Student: How can an antibody cover a helical surface where greasy side chains lie among charged and polar ones, without burying a charge unpartnered? The target is a hemerythrin family protein from Christensenella, or possibly one domain of it.

Target: MIDSEHRQLFQAISNLLDACSQGKGRTQIETTIQFLNNYVGKHFSGEERLQMESKYSDYPAHKRFRDGYKQKMAQVTNELTVNGVNVSSVDKVNEAAGLLVAHIHTEDKRLA

Starting antibody Fv: VH: EVQLLQSGAELVRPGALVKLSCKASGFIYSGNFIHWVKQRPEQGLEWFGWIILRYGVPIYDPKFQGKASITADTSSNTAYLQLSSLTSEDTAVYYCAGQQLIGTGLQYWGQGTSVTVSS VL: DVLMTQTPLSLPVSLGDQASISCRSSQSVDEKNTLTFFEWYLQKPGQSPKLLIYKISNRASGVPDRFSGSGSGTDFTLKISRVEAEDLGVYYCFQFRNGLGTFGGGTKLEIK

Tutor: Its loops must match both shape and chemistry. All structures and binding effects here are predicted, and none is measured. Numbering runs sequentially along each chain. Each round tests a mutation against the reference, the best design so far, and only improvements are kept.

Student: The starting design has no reliable pose, so heavy-chain Ile52 in CDR-H2 has no assignable partners. Is I52V affinity-enhancing, affinity-reducing or neutral?

Tutor: Affinity-reducing, by prediction. Valine is one carbon shorter, but the pose remains uncertain, so contacts cannot explain the loss.

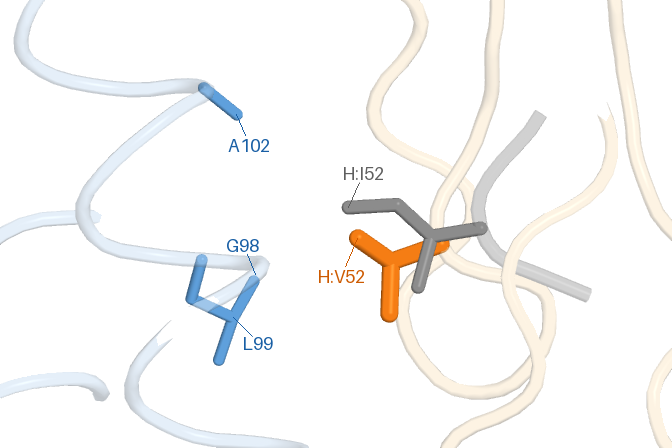
Heavy-chain I52V near target Gly98, Leu99 and Ala102, with the old side chain gray, the new one orange and target residues blue. Only one of the repeated predictions is pictured each time, with dashes for its possible hydrogen bonds; the text follows the consensus of the predictions, so the two can differ.

Student: Can heavy-chain I52S, at that same position, be regarded as beneficial?

Tutor: No, it is predicted to be detrimental, again without a trustworthy pose. Both replacements are smaller, so isoleucine's hydrophobic bulk may matter.

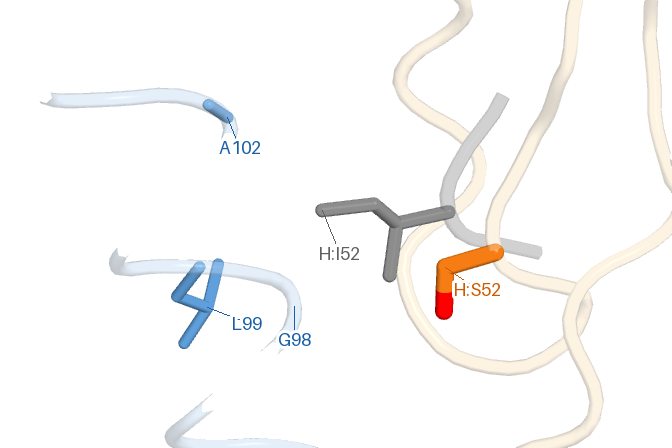
Heavy-chain I52S near target Gly98, Leu99 and Ala102.

Student: Light-chain Lys55 in CDR-L2 also has no assignable partners. Good or bad for binding: K55E?

Tutor: Bad, the model predicts. The charge reverses, but no dependable pose emerges to show why that hurts.

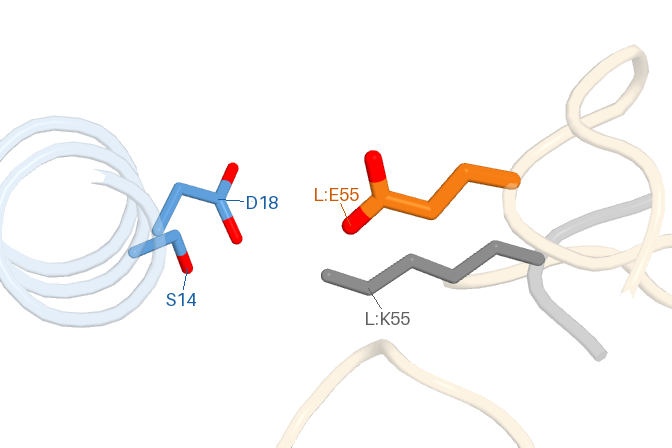
Light-chain K55E near target Ser14 and Asp18.

Student: Heavy-chain Gly103 in CDR-H3 is likewise unplaced. Does G103W bind more tightly or more loosely than the reference?

Tutor: Far more tightly, by prediction, and it becomes the reference. A credible pose appears, with tryptophan against target Leu17, Ser21 and Val90. Its broad ring probably anchors the loop on a largely hydrophobic patch that glycine cannot cover.

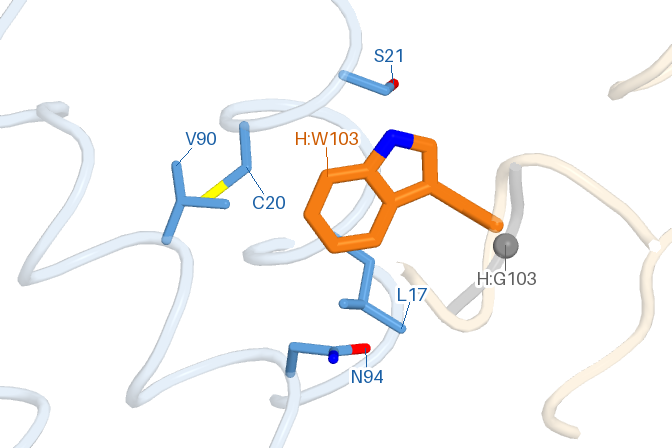
Heavy-chain G103W with target Leu17, Cys20, Ser21, Val90 and Asn94, the old binder overlaid on the new pose.

Student: Heavy-chain Tyr29 in CDR-H1 rests against target Asp91. Tag Y29P as better, worse or a tie.

Tutor: Worse, as computed. Proline makes no lasting contact. Neighboring heavy-chain Ser30 trades its backbone hydrogen bond to target Asp91 for one to that residue's backbone, and meets target Glu95. Proline's rigidity may distort the loop.

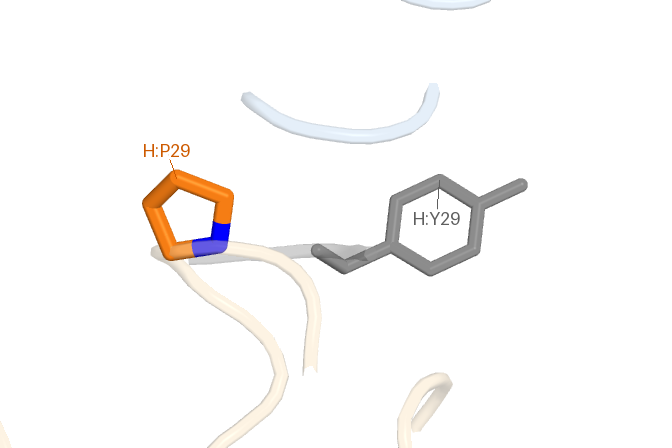
Heavy-chain Y29P, with the old binder overlaid on the new pose and no target residue near enough to draw.

Student: Light-chain Leu35 in CDR-L1 touches target Phe10, Ser14 and Leu17. How would you classify L35F?

Tutor: Neutral in predicted affinity, so leucine stays. Phenylalanine keeps those partners and adds target Ile13 and Val101, but leucine may already cover this patch adequately.

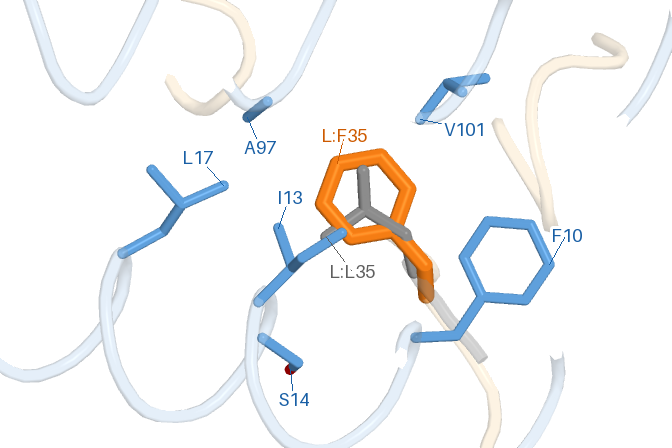
Light-chain L35F with target Phe10, Ile13, Ser14, Leu17 and Val101.

Student: Heavy-chain Tyr55 in CDR-H2 hydrogen-bonds to target Glu95 and lies against it and Leu99. Is Y55M beneficial?

Tutor: No, it is predicted to be inconsequential. Methionine only grazes target Leu99, and heavy-chain Phe33 leaves target Gly98. Meanwhile heavy-chain Tyr29 reaches target Val87, and the heavy-chain Gly31 backbone bonds to target Asn94, perhaps compensating.

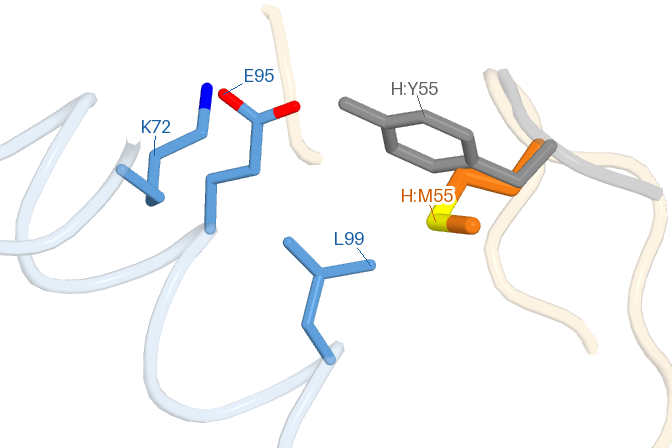
Heavy-chain Y55M with target Lys72, Glu95 and Leu99.

Student: Light-chain Asn33 in CDR-L1 touches target Arg7, and its backbone hydrogen-bonds to target Gln11. Good or bad: N33G?

Tutor: Good, by prediction, and it joins the reference. The backbone bond survives, and light-chain Leu35 gains target Ile13. Losing the side chain may let the loop settle more comfortably.

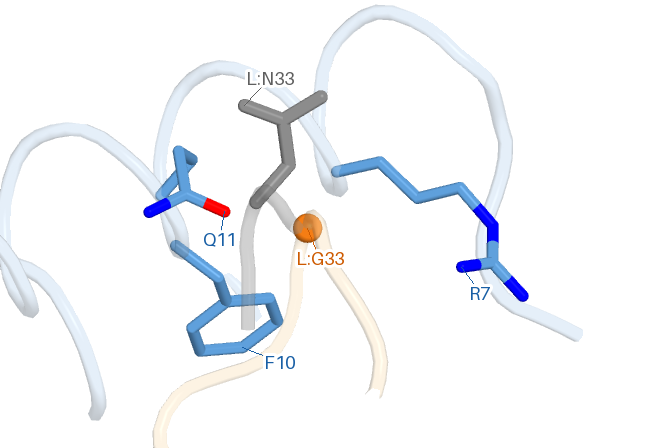
Light-chain N33G with target Arg7, Phe10 and Gln11.

Student: Heavy-chain Ile102 in CDR-H3 touches target Leu17, with a backbone hydrogen bond to target Asn94. Is I102F tighter or looser?

Tutor: Tighter than the reference, as modelled, so it is kept. Phenylalanine retains both interactions and adds target Ala97 and Gly98. Those small residues probably leave room for a flat ring against the helix.

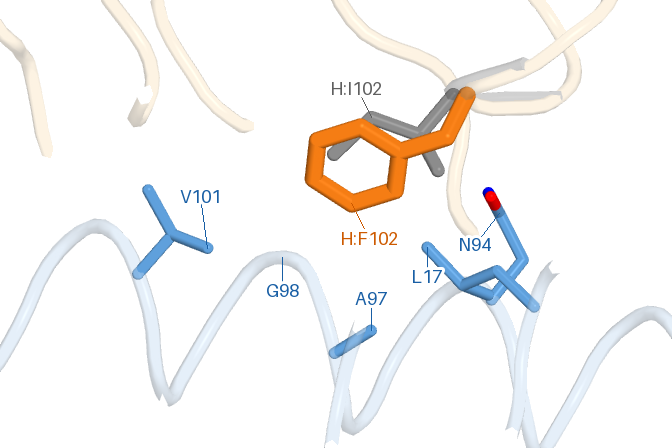
Heavy-chain I102F with target Leu17, Asn94, Ala97 and Gly98.

Student: Heavy-chain Val57 in CDR-H2 just brushes target Ala102. Better, worse or tie for V57I?

Tutor: Better, by prediction, and it is carried forward. Isoleucine brushes target Leu99 as well. The extra carbon may add hydrophobic cover, though such faint contacts explain little.

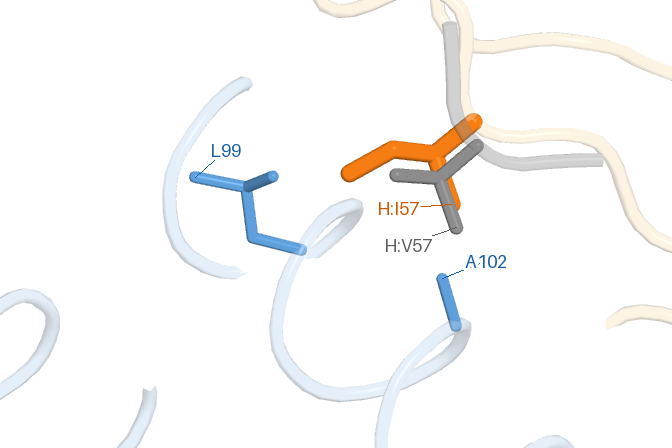
Heavy-chain V57I with target Leu99 and Ala102.

Student: Heavy-chain Phe102 covers target Leu17, Ala97 and Gly98, with its backbone bonded to target Asn94. Classify F102V.

Tutor: Strongly affinity-reducing, by prediction. Valine keeps only target Leu17 and the backbone bond. Heavy-chain Trp103 also loses target Cys20, and light-chain Leu35 loses target Leu17, despite gains elsewhere. The smaller side chain probably leaves the center underfilled.

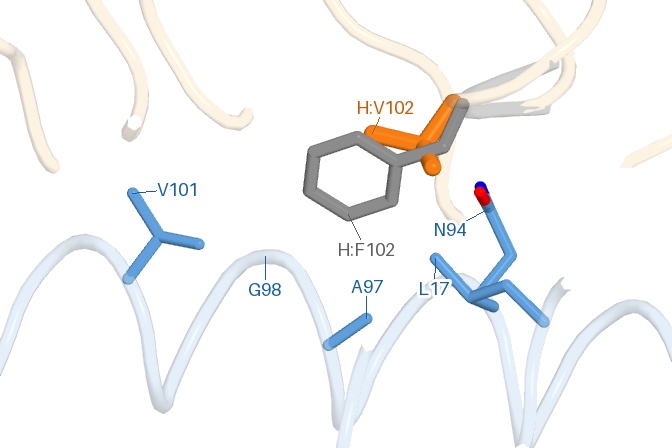
Heavy-chain F102V with target Leu17, Asn94, Ala97 and Gly98.

Student: Heavy-chain Arg54 in CDR-H2 lies against target Glu95 and forms a salt bridge with it. Can R54K count as beneficial?

Tutor: No, it makes little predicted difference, so arginine stays. Lysine keeps the contact and the bridge, suggesting either positive side chain serves.

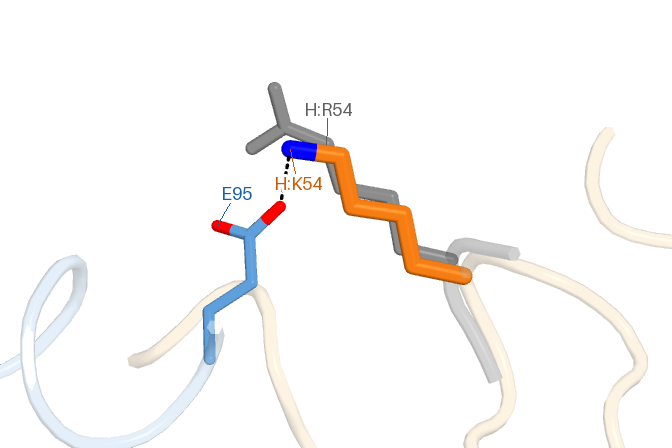
Heavy-chain R54K with target Glu95.

Student: Back to heavy-chain Phe102, over target Leu17, Ala97 and Gly98. Good or bad: F102R?

Tutor: Very bad, as computed. Arginine touches target Leu17 and Asn94 and keeps the backbone bond, but misses Ala97 and Gly98, as valine and isoleucine do. Placing a charge in nonpolar surroundings probably adds to the cost.

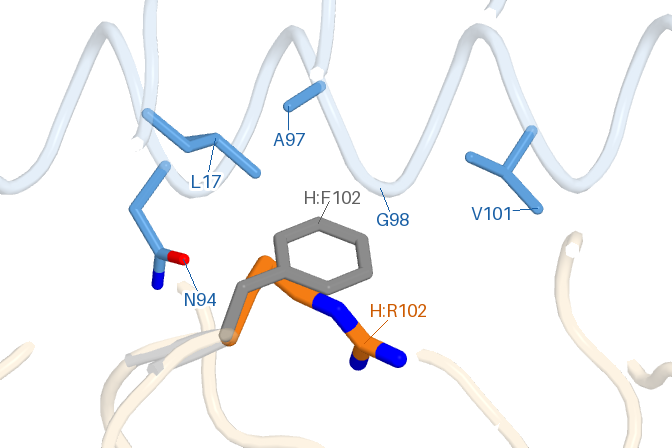
Heavy-chain F102R with target Leu17, Asn94, Ala97 and Gly98.

Student: Light-chain Gly33 offers only its backbone hydrogen bond to target Gln11. Does G33W bind more tightly or more loosely?

Tutor: More loosely, the model predicts. Tryptophan keeps the bond and touches target Arg7, Gln8 and Gln11, but covering polar groups may cost more than it returns. Since glycine also beats asparagine, small size or backbone freedom seems to matter.

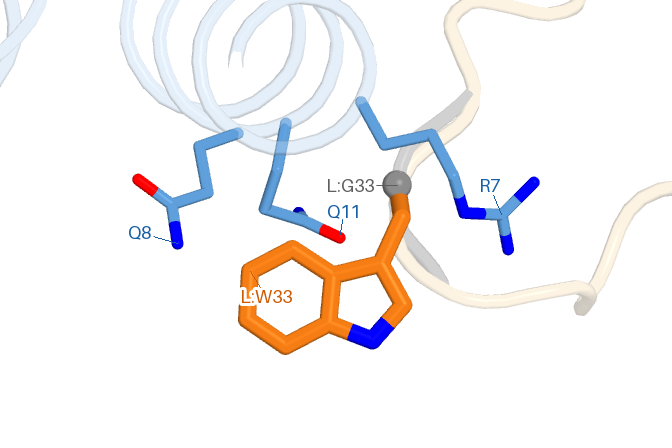
Light-chain G33W with target Arg7, Gln8 and Gln11.

Student: The backbone of heavy-chain Gly31 in CDR-H1 hydrogen-bonds to target Asp91. Which tag fits G31N?

Tutor: Worse, by prediction. Asparagine adds hydrogen bonds to target Asp91 and Asn94 and touches Glu95, while light-chain Lys55 gains a salt bridge to target Asp18. However, heavy-chain Leu101 loses target Val90 and Asn94, so the new bonds may come at the expense of CDR-H3 packing.

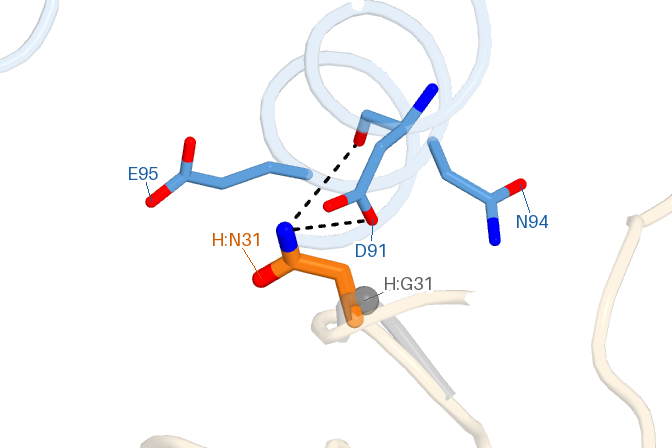
Heavy-chain G31N with target Asp91, Asn94 and Glu95.

Student: Light-chain Lys55 now lies against target Ser21 and hydrogen-bonds to it. Enhancing, reducing or neutral: K55S?

Tutor: Sharply affinity-reducing, as modelled. Serine holds no lasting contact, heavy-chain Tyr55 loses a hydrogen bond to target Lys72, and light-chain Leu35 loses target Leu17. With glutamate also unfavorable earlier, this position probably needs lysine's reach, its positive charge, or both.

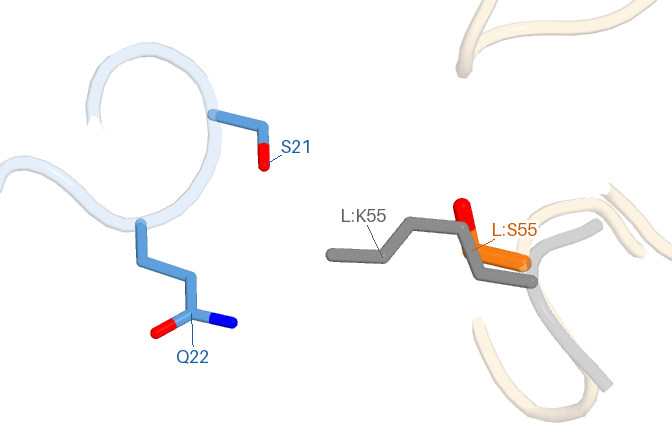
Light-chain K55S with target Ser21 and Gln22.

Student: Heavy-chain Tyr29 touches target Val87 and Asp91. Is Y29G beneficial?

Tutor: No, its predicted effect is negligible, so tyrosine stays. Glycine only skims target Asp91, and heavy-chain Ser30 moves a hydrogen bond from there to target Glu95. The ring seems dispensable, which suggests proline's earlier penalty comes from its backbone constraint.

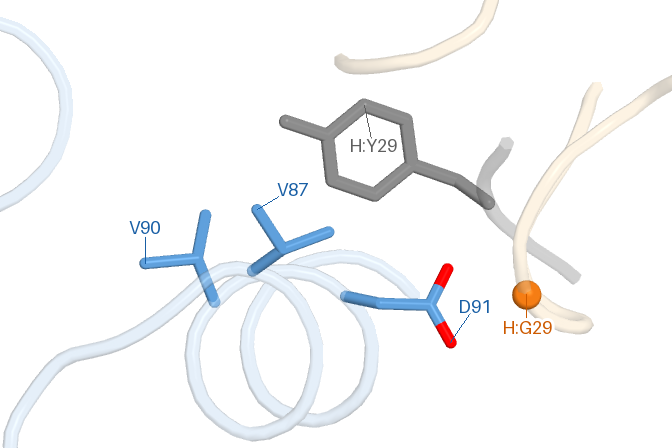
Heavy-chain Y29G with target Val87, Val90 and Asp91.

Student: Which design is best overall?

Tutor: The one carrying heavy-chain V57I, I102F and G103W with light-chain N33G. It is predicted to bind far better than the start, with a confidently modelled interface.

Final design: VH: EVQLLQSGAELVRPGALVKLSCKASGFIYSGNFIHWVKQRPEQGLEWFGWIILRYGIPIYDPKFQGKASITADTSSNTAYLQLSSLTSEDTAVYYCAGQQLFWTGLQYWGQGTSVTVSS VL: DVLMTQTPLSLPVSLGDQASISCRSSQSVDEKGTLTFFEWYLQKPGQSPKLLIYKISNRASGVPDRFSGSGSGTDFTLKISRVEAEDLGVYYCFQFRNGLGTFGGGTKLEIK

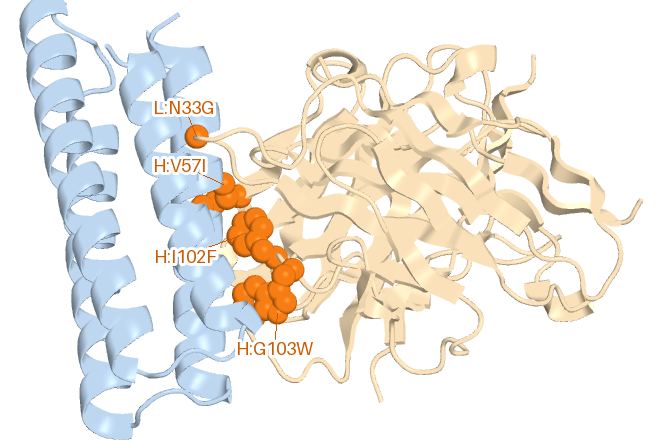
The whole final complex, with the target pale blue, the binder pale orange and side chains that differ from the start as orange spheres.

Student: What does this target want from a binder?

Tutor: The predictions favor an aromatic center in CDR-H3: heavy-chain Trp103 over target Leu17, Cys20, Ser21 and Val90, and heavy-chain Phe102 over target Leu17, Ala97 and Gly98. Around it they favor isoleucine at heavy-chain 52 and 57, near target Leu99, and leucine or phenylalanine at light-chain 35.

At the polar margins they favor lysine at light-chain 55, reaching target Ser21, and accept either arginine or lysine at heavy-chain 54, facing target Glu95. Glycine suits light-chain 33 and heavy-chain 31, whose backbones bond to target Gln11 and Asp91 respectively.

They disfavor a small or charged residue at heavy-chain 102, shrinking heavy-chain 52, serine or glutamate at light-chain 55, proline at heavy-chain 29, and added bulk at those two glycines, even when it brings more contacts.